A nanobody against cytochrome C from Alphaproteobacteria

Target, cytochrome C (possibly a single domain of the protein): MMTAVLLTAPANAFDVMRPDYGGRVEQYQARLARAEARGEQIRIGPTECDSSCTLYLAAHNSCVSEGAVFGFHAPWFGGPDGGVVDPRMTAVFAAHYKPALRQAFLAHVRRNGNQAPGPMLRITGRQLAAYGYRLC

Starting nanobody: QVQLQESGGGLVQAGGSLRLSCAASGSNFESYVVGWYRQAPGKQREFVAISFDDYISYAGSVKGRFTISRDNAKNTVYLQMNSLEPEDTAVYYCNVVTIILSYWGQGTQVTVSA

Predicted structure:
Amino acid sequence: MMTAVLLTAPANAFDVMRPDYGGRVEQYQARLARAEARGEQIRIGPTECDSSCTLYLAAHNSCVSEGAVFGFHAPWFGGPDGGVVDPRMTAVFAAHYKPALRQAFLAHVRRNGNQAPGPMLRITGRQLAAYGYRLC
Amino acid sequence: QVQLQESGGGLVQAGGSLRLSCAASGSNFESYVVGWYRQAPGKQREFVAISFDDYISYAGSVKGRFTISRDNAKNTVYLQMNSLEPEDTAVYYCNVVTIILSYWGQGTQVTVSA
Repeated sequence: MMTAVLLTAPANAFDVMRPDYGGRVEQYQARLARAEARGEQIRIGPTECDSSCTLYLAAHNSCVSEGAVFGFHAPWFGGPDGGVVDPRMTAVFAAHYKPALRQAFLAHVRRNGNQAPGPMLRITGRQLAAYGYRLC
Repeated sequence: QVQLQESGGGLVQAGGSLRLSCAASGSNFESYVVGWYRQAPGKQREFVAISFDDYISYAGSVKGRFTISRDNAKNTVYLQMNSLEPEDTAVYYCNVVTIILSYWGQGTQVTVSA
């Protein structure tokens, strides 16, 4: 007897399965807000997630793959050619990271001053699990 | 939802001082990103100061004259403004931000006379 139900359950999920190097913070804020409103799980696969992509870690129901690689640096005013660190958005990023990640992020920001874009602090999904982030 | 209520604005002579206060409703005040912004007539709202944990930042135009501080037990953030100049005349807004939402107070007028 064949089941009428598909083998795949309907997923209420948003998958990051290709490298995401970030972009305008507002776009990531909007996507995060939409996921929260719809109850979507944000799942970050074994790929690169940098800069404003890391905002997805703030999602209540997010998970990361062990093989994911995250790049953290302070957000800034201006475009991809650079600018001045955005202190308001830096504080917002920090406030929404779990404590161990927050401390590492803020120490990294302090070491790099007002340089923008600054060098990336690289942390794997496995390392984020040690900071209390959920694995997929 | 966070409600914000500013106080402490007024008229002051150049060189004088004012202390602005912003009382916030809600729990977990210590986890809020809290800031002060200002808007002069005909200009865009501009950043003044921000505080989160031990991360504090100031606009260049106010460094050394203004100090942001907070009292988590009273759910209150302060802006101590010293050595005021006529260019500091503006409506000052308290702001609380999260990753998704931003909450603003109604503002308090600061007027610095020459």

The site is a helical surface of the target. Its P87, T90, A91, V92, A94 and A95 form a compact, largely nonpolar patch, accompanied by L106 and the arginines R88, R102 and R110. The target's Q29, L32, A33 and H96 complete the site. Residues are numbered sequentially along each chain, with no antibody numbering scheme. All structures and binding effects described here come from computational prediction, not from laboratory measurement.

In the starting model, the binder's V33 in CDR1, F47 in the framework and I50, F52, Y55 and S57 in CDR2 cover the patch, while its D54 forms a salt bridge with target R110. From CDR3, V97 lies against target R88 and V92, and I99 and I100 reach the region around target L32. A script chooses the mutations, and each step is built on the running best and compared with it.

Step 1 is D54T, in CDR2. With it applied, binding to the target is predicted to be enhanced. The aspartate's salt bridge with target R110 goes, and the threonine only grazes R110 and L106. Meanwhile the neighbouring binder residue, D53, gains a salt bridge with target R102. One reading is that this loop is better served by a single acid paired with R102 than by adjacent acids that repel each other. D54T is carried into the running best.

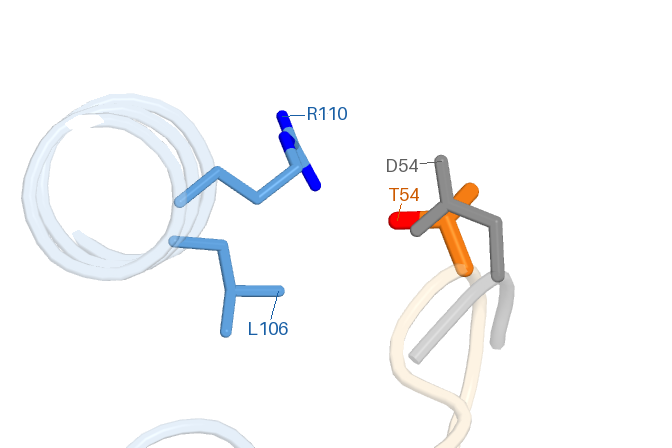
D54T beside target L106 and R110, with the old side chain in gray, the new one in orange and target residues in blue. Each close-up shows one of several predicted models, with close polar atoms joined by dashes; the text follows the consensus of the predictions, so the two can differ.

Step 2 is S31A/F52L. Once these are in the sequence, affinity is expected to be lower. S31, in CDR1, has only a marginal contact with target A95, and the alanine has no stable contact. The leucine at 52 keeps the phenylalanine's partners, target A94, A95 and R102, and adds A91. Elsewhere the binder's Y37 gains a hydrogen bond to target R88, but V33 leaves target V92, Y55 leaves P87, and I99 loses its backbone hydrogen bond to Q29. These scattered losses suggest a shift in how the nanobody sits, and the pair is dropped.

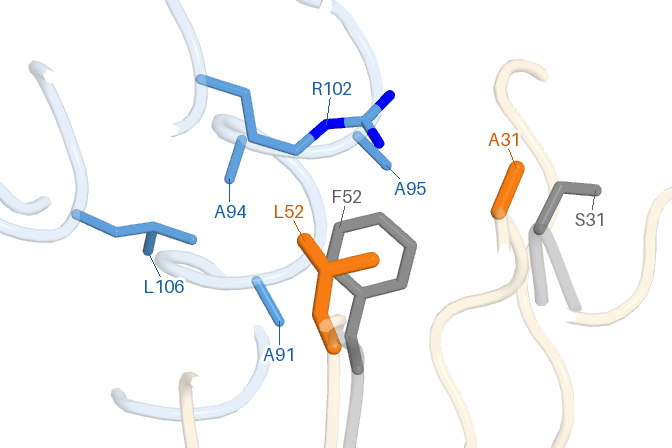
F52L and S31A, shown with target A91, A94, A95, R102 and L106.

Step 3 is V33M/D53E, which seems to hurt predicted binding badly. The model no longer places the nanobody with confidence, so there are no new contacts to read. V33 normally fits against target A91 and V92, and D53 pairs with R102. Both replacements keep the general chemistry but are longer, so crowding or a misplaced charge is plausible. The two effects cannot be separated, and neither mutation is kept.

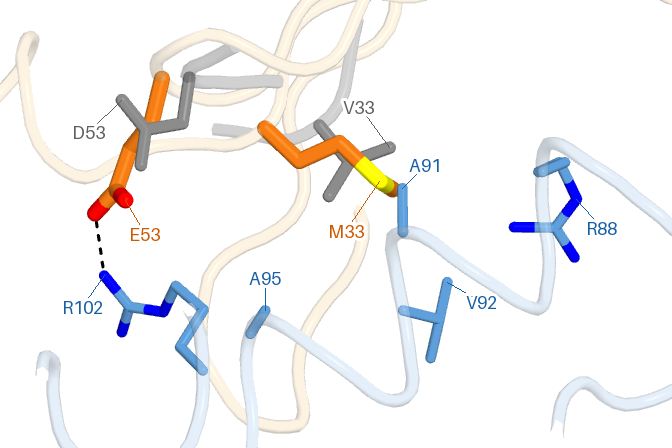
V33M and D53E, shown with target R88, A91, V92, A95 and R102.

Step 4 is S57A, in CDR2. With this mutation, modelled binding is more or less maintained. Serine and alanine both rest against target P87. A proline ring offers a nonpolar surface, so the serine hydroxyl probably contributes little here. The running best stays as it is.

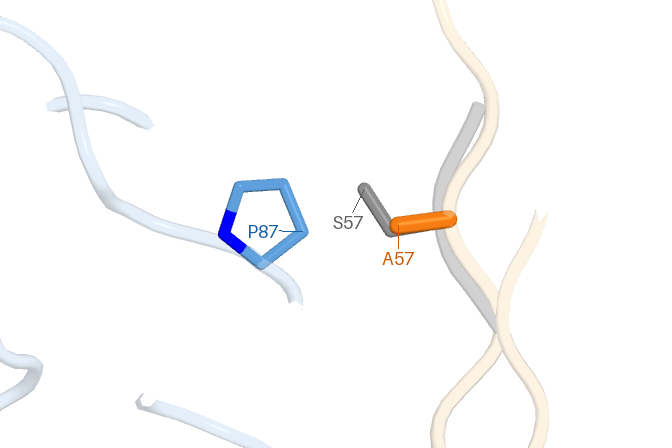
S57A next to target P87.

Step 5 is V33A/Y55F. Once both are present, predicted affinity is much lower. The alanine at 33 still touches target A91 but no longer reaches V92. The phenylalanine at 55 keeps all the tyrosine's partners, target P87, T90, A91 and L106. The visible loss is therefore at 33, although removing the tyrosine hydroxyl may also cost something that the contacts do not show. The pair is discarded.

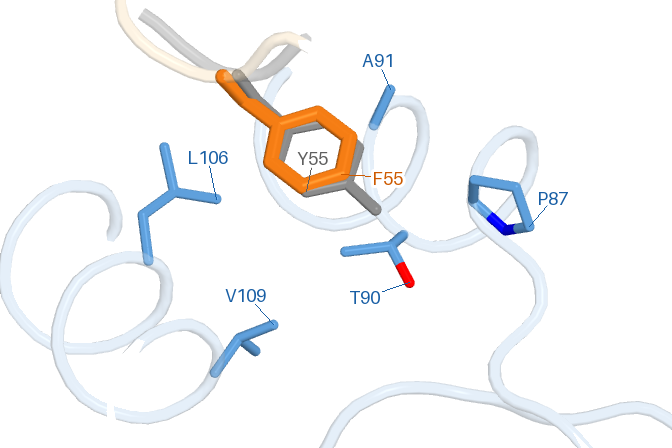
Y55F with target P87, T90, A91, L106 and V109.

Step 6, Y55H alone, appears very damaging to predicted binding. The tyrosine lies across target P87, T90, A91 and L106, whereas the histidine variant has no reliable bound position. A smaller, more polar ring is probably a poor cover for this mostly nonpolar surface. Y55 stays.

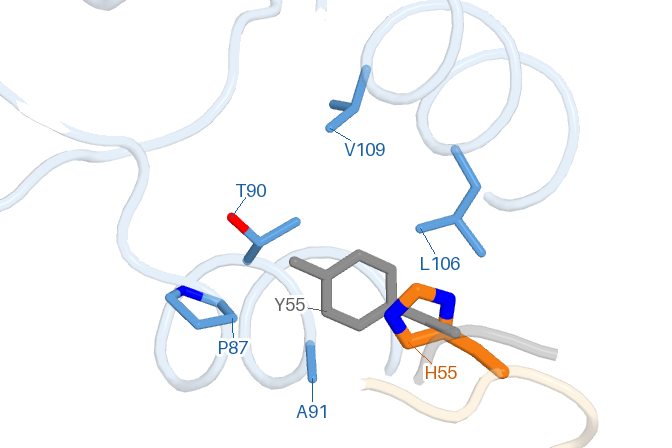
Y55H with target P87, T90, A91, L106 and V109.

Step 7 is F52L/S102L. With the pair applied, binding is predicted to be reduced. The leucine at 52 touches target A91, A94 and A95 but lacks the phenylalanine's contact with target R102, and binder V33 loses V92. In CDR3, the binder's S102 hydrogen-bonds to target R88, which a leucine side chain cannot do, and L102 merely brushes that arginine. Each mutation thus gives up an arginine contact, and either could account for the decline. Neither is retained.

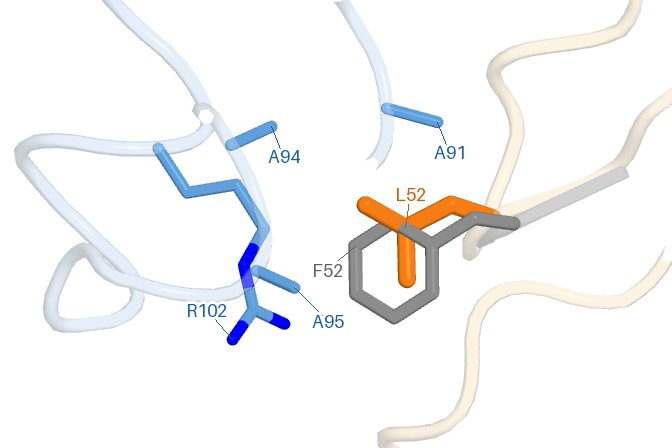
F52L with target A91, A94, A95 and R102.

Step 8 is N28G, in CDR1. With glycine in the sequence, affinity is expected to be essentially unchanged. Neither residue holds a lasting contact with the target, which fits a position outside the interface. The running best keeps N28.

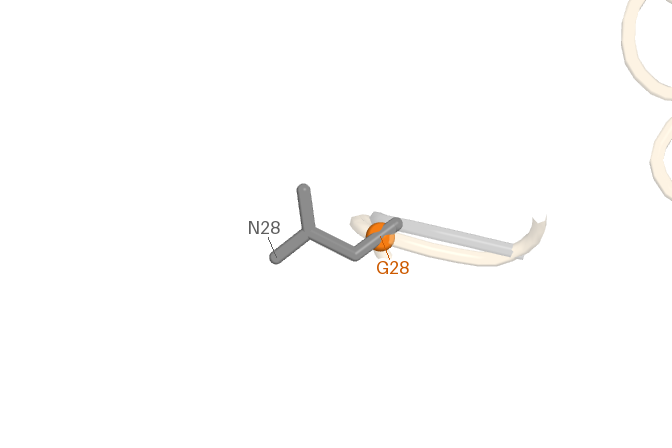
N28G, with no target residue near enough to be drawn.

Step 9, Y55L, seems to hurt binding in the model. Of the tyrosine's partners, target P87, T90, A91 and L106, the leucine keeps only T90. The binder's I50 also loses its contact with P87. Hydrophobicity alone is evidently not enough, and the reach and flat face of the ring may be what spans this surface. The mutation is dropped.

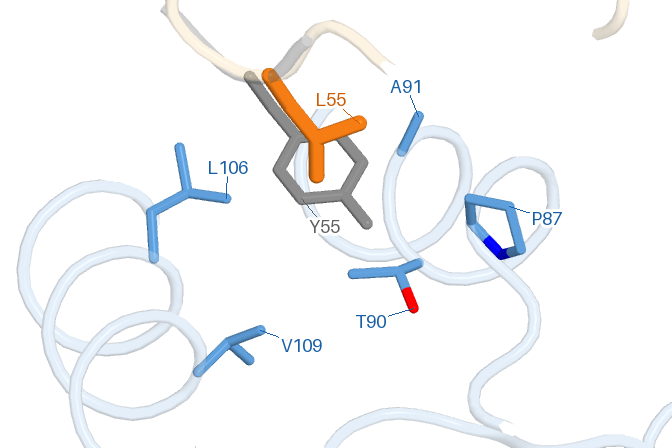
Y55L with target P87, T90, A91, L106 and V109.

Step 10 is Y55W. With it applied, predicted binding is sharply reduced. The tryptophan keeps every partner of the tyrosine, adds target V109 and donates a hydrogen bond to the backbone of P87. Binder Y37 also gains a hydrogen bond to target R88. The contacts do not explain the result, and they are a reminder that a fuller interface need not be a better one. Y55 stays again.

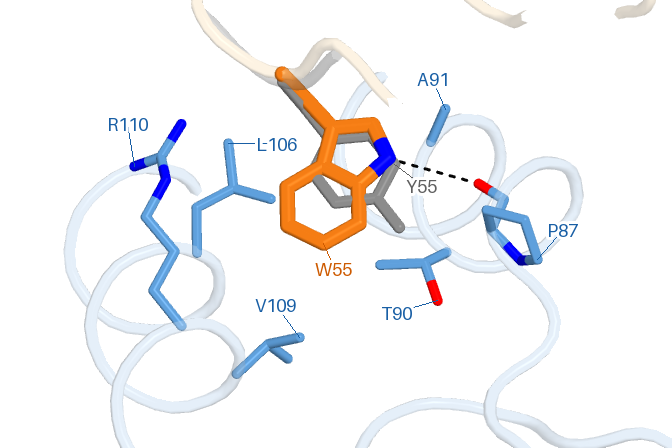
Y55W with target P87, T90, A91, L106, V109 and R110.

Step 11 is F52L by itself. Once it is in the sequence, computed affinity is lower. The leucine keeps target A94 and A95 and gains A91 but loses R102, and the hydrogen bond from binder Y37 to target R88 appears again. This mutation is therefore costly on its own and could account for the declines in steps 2 and 7. Leucine retains the R102 contact in step 2 and still fares worse, so the better inference is that the aromatic ring's overall fit matters. F52 is kept.

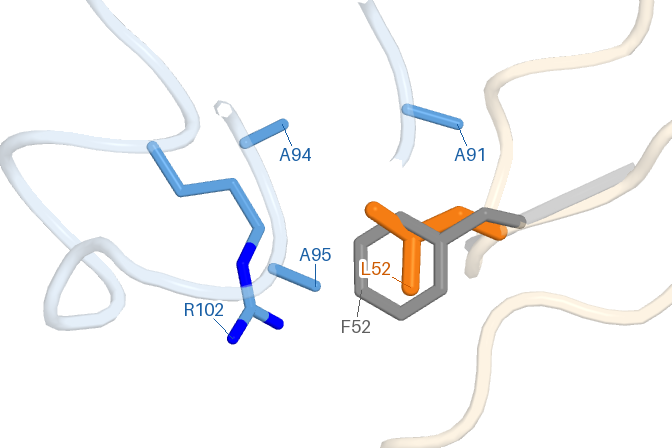
F52L with target A91, A94, A95 and R102.

Step 12, I50F/D53Q in CDR2, seems to hurt predicted binding severely. I50 normally lies against target P87 and R88, and D53 is paired with R102, but the variant cannot be positioned with any certainty. A phenylalanine may be too bulky for the space at 50, and a neutral glutamine cannot form the salt bridge. Either could be responsible, and both are dropped.

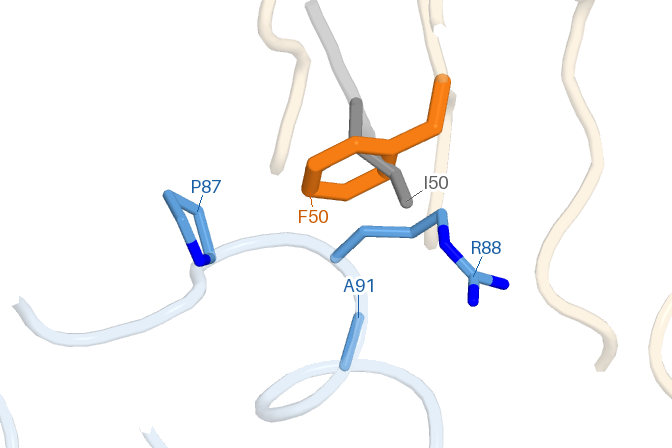
I50F with target P87, R88 and A91.

Step 13 is F52D/I99G. With these applied, binding is expected to be greatly reduced, and the prediction settles on no dependable arrangement. F52D puts a charge where a ring covered target A94 and A95. I99G removes a CDR3 side chain that sits among target L32, L55, V92 and H96, and may loosen a backbone that hydrogen-bonds to Q29 and H96. Nonpolar contact is presumably lost at both places, so neither can be singled out. The running best is unchanged.

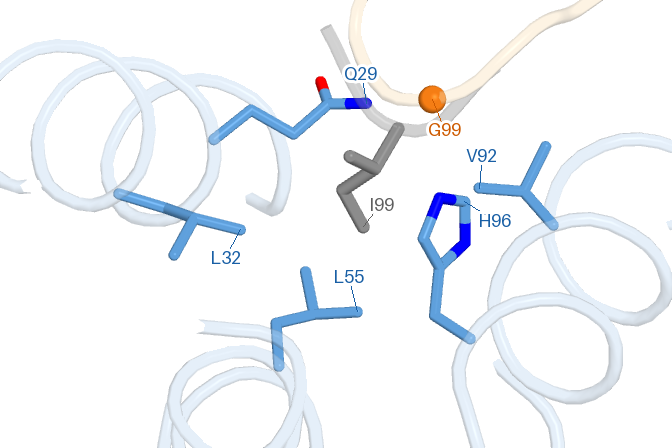
I99G, laid onto the earlier design's pose, with target Q29, L32, L55, V92 and H96.

Step 14 is Y55Q/I99Q. Once both glutamines are in, predicted affinity is far lower, again without a trustworthy complex. Binder Y55 and I99 each cover largely nonpolar target surface, around P87 and L106 for the first and L32 and V92 for the second. Polar amides would likely be costly to bury there. Since position 55 is sensitive on its own, this step says little about I99 in isolation. Neither mutation is kept.

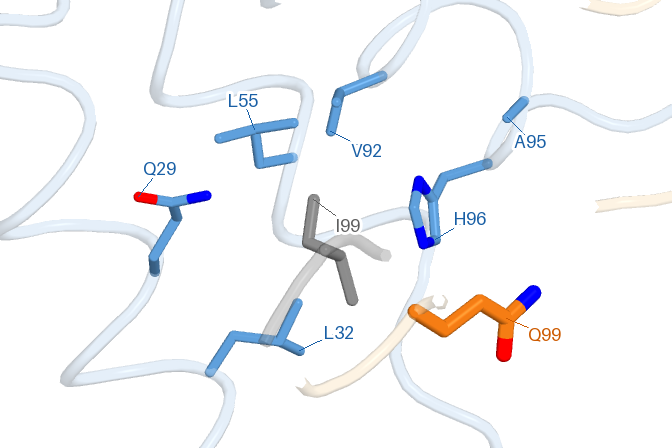
I99Q, laid onto the earlier design's pose, with target Q29, L32, L55, V92, A95 and H96.

Step 15, S31K/S102E, seems to help binding in the prediction. The lysine at 31 gives up the serine's faint contact with target A95 and finds no stable partner. The glutamate at binder position 102 turns a hydrogen bond with target R88 into a salt bridge. That charge pairing is the likelier source of the gain, though neither mutation is tested alone. Both join D54T in the running best.

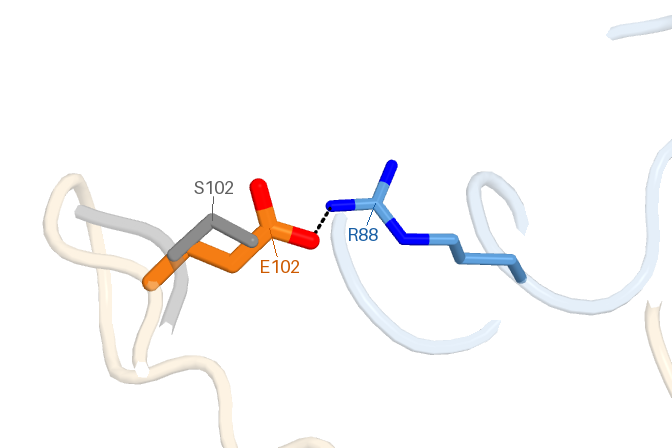
S102E beside target R88.

Step 16 is D53V/E102D. With the pair applied, modelled binding is strongly reduced. D53 both lies against target R102 and forms a salt bridge with it, while the valine is uncharged and hardly reaches it. The shorter acid at binder position 102 still pairs with target R88. The contacts point to position 53, although a cost from the shorter acid cannot be excluded. Both mutations are dropped.

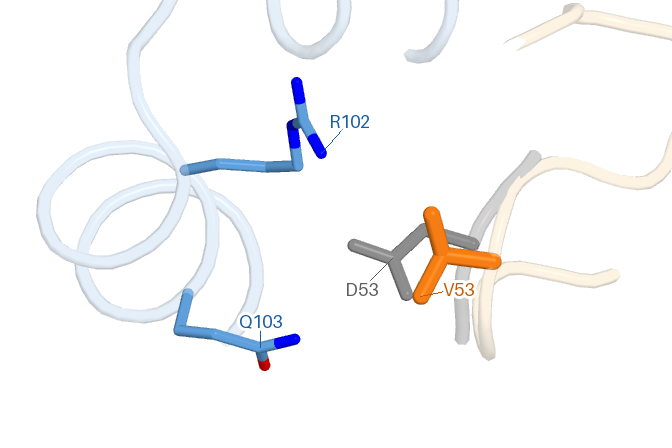
D53V with target R102 and Q103.

Step 17 is S57A/T98R. Once these are in the sequence, affinity is predicted to be higher. The alanine rests against target P87 as the serine does, and neither threonine nor arginine at 98, in CDR3, has a persistent target contact. S57A was about neutral in step 4, which hints at T98R or the combination, but that was on an earlier background. The contacts leave the gain unexplained. Both mutations are carried forward.

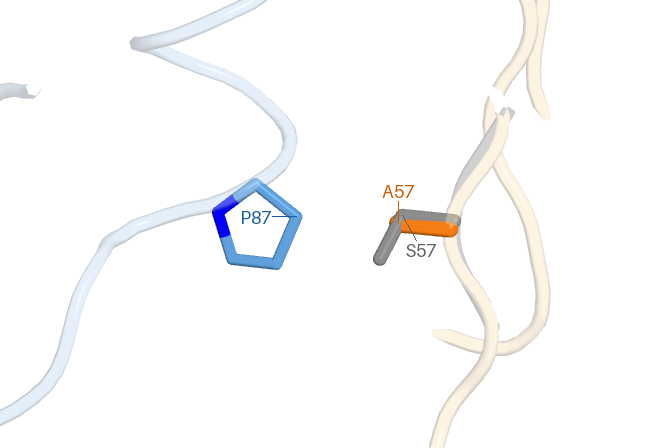
S57A next to target P87.

Step 18, D53R, appears to hurt predicted binding heavily. The salt bridge with target R102 is replaced by a positive charge close to that arginine, so attraction presumably becomes repulsion. Glutamate, glutamine and valine at 53 also appear only in much poorer designs, though each comes with a second mutation. Together these results suggest that both the charge and the short reach of aspartate suit the position. D53 stays.

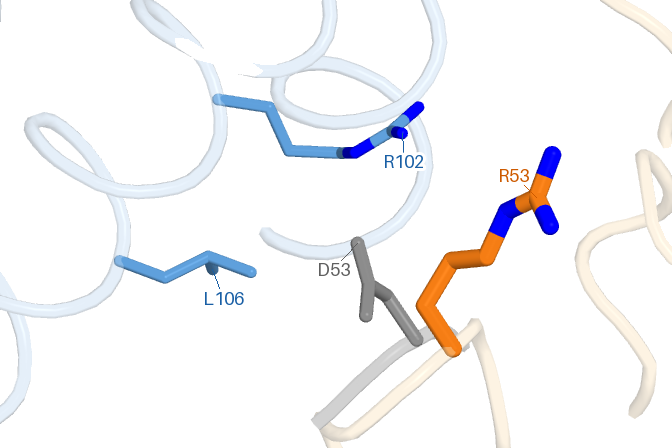
D53R with target R102 and L106.

The best design overall is the one from step 17, which carries S31K/D54T/S57A/T98R/S102E. It is predicted to bind far better than the starting nanobody, with a confidently modelled interface.

Final nanobody: QVQLQESGGGLVQAGGSLRLSCAASGSNFEKYVVGWYRQAPGKQREFVAISFDTYIAYAGSVKGRFTISRDNAKNTVYLQMNSLEPEDTAVYYCNVVRIILEYWGQGTQVTVSA

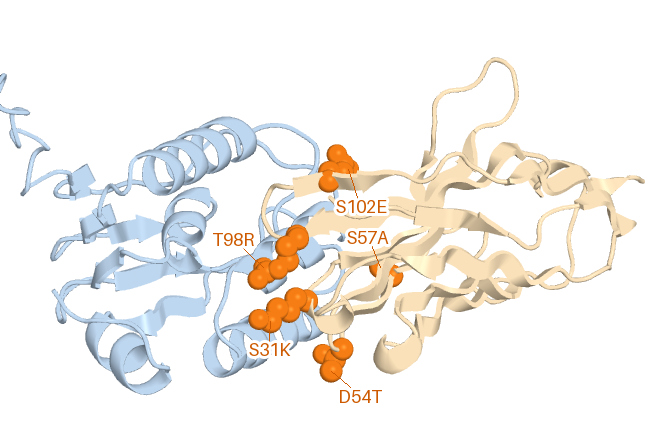
The whole final complex, with the target in pale blue, the binder in pale orange and the side chains that differ from the start as orange spheres.

The predictions favor a binder that covers the target's nonpolar patch with closely fitted side chains. The clearest preferences are tyrosine at 55, across target P87, T90, A91 and L106, and phenylalanine at 52, over A94, A95 and R102. The binder's V33 meets target A91 and V92, while F47, I50 and a small residue at 57 surround P87. In the final model, binder I99 lies against target H96 and I100 against Q29 and A33. Keeping V33, I50 and I99 is prudent, although they are only ever changed in pairs with other positions.

Around that patch, the predictions favor specific partners for the target's arginines: aspartate at binder 53 for R102, glutamate at binder 102 for R88, and a neutral threonine at 54, which hydrogen-bonds to R110 in the final model. K31 and R98 belong to the best design but have no evident interface role, and position 28 tolerates glycine. The changes to avoid are a positive or missing charge at 53, leucine at 52, histidine, leucine or tryptophan at 55 and, more tentatively, polar or differently sized replacements for the other nonpolar contacts.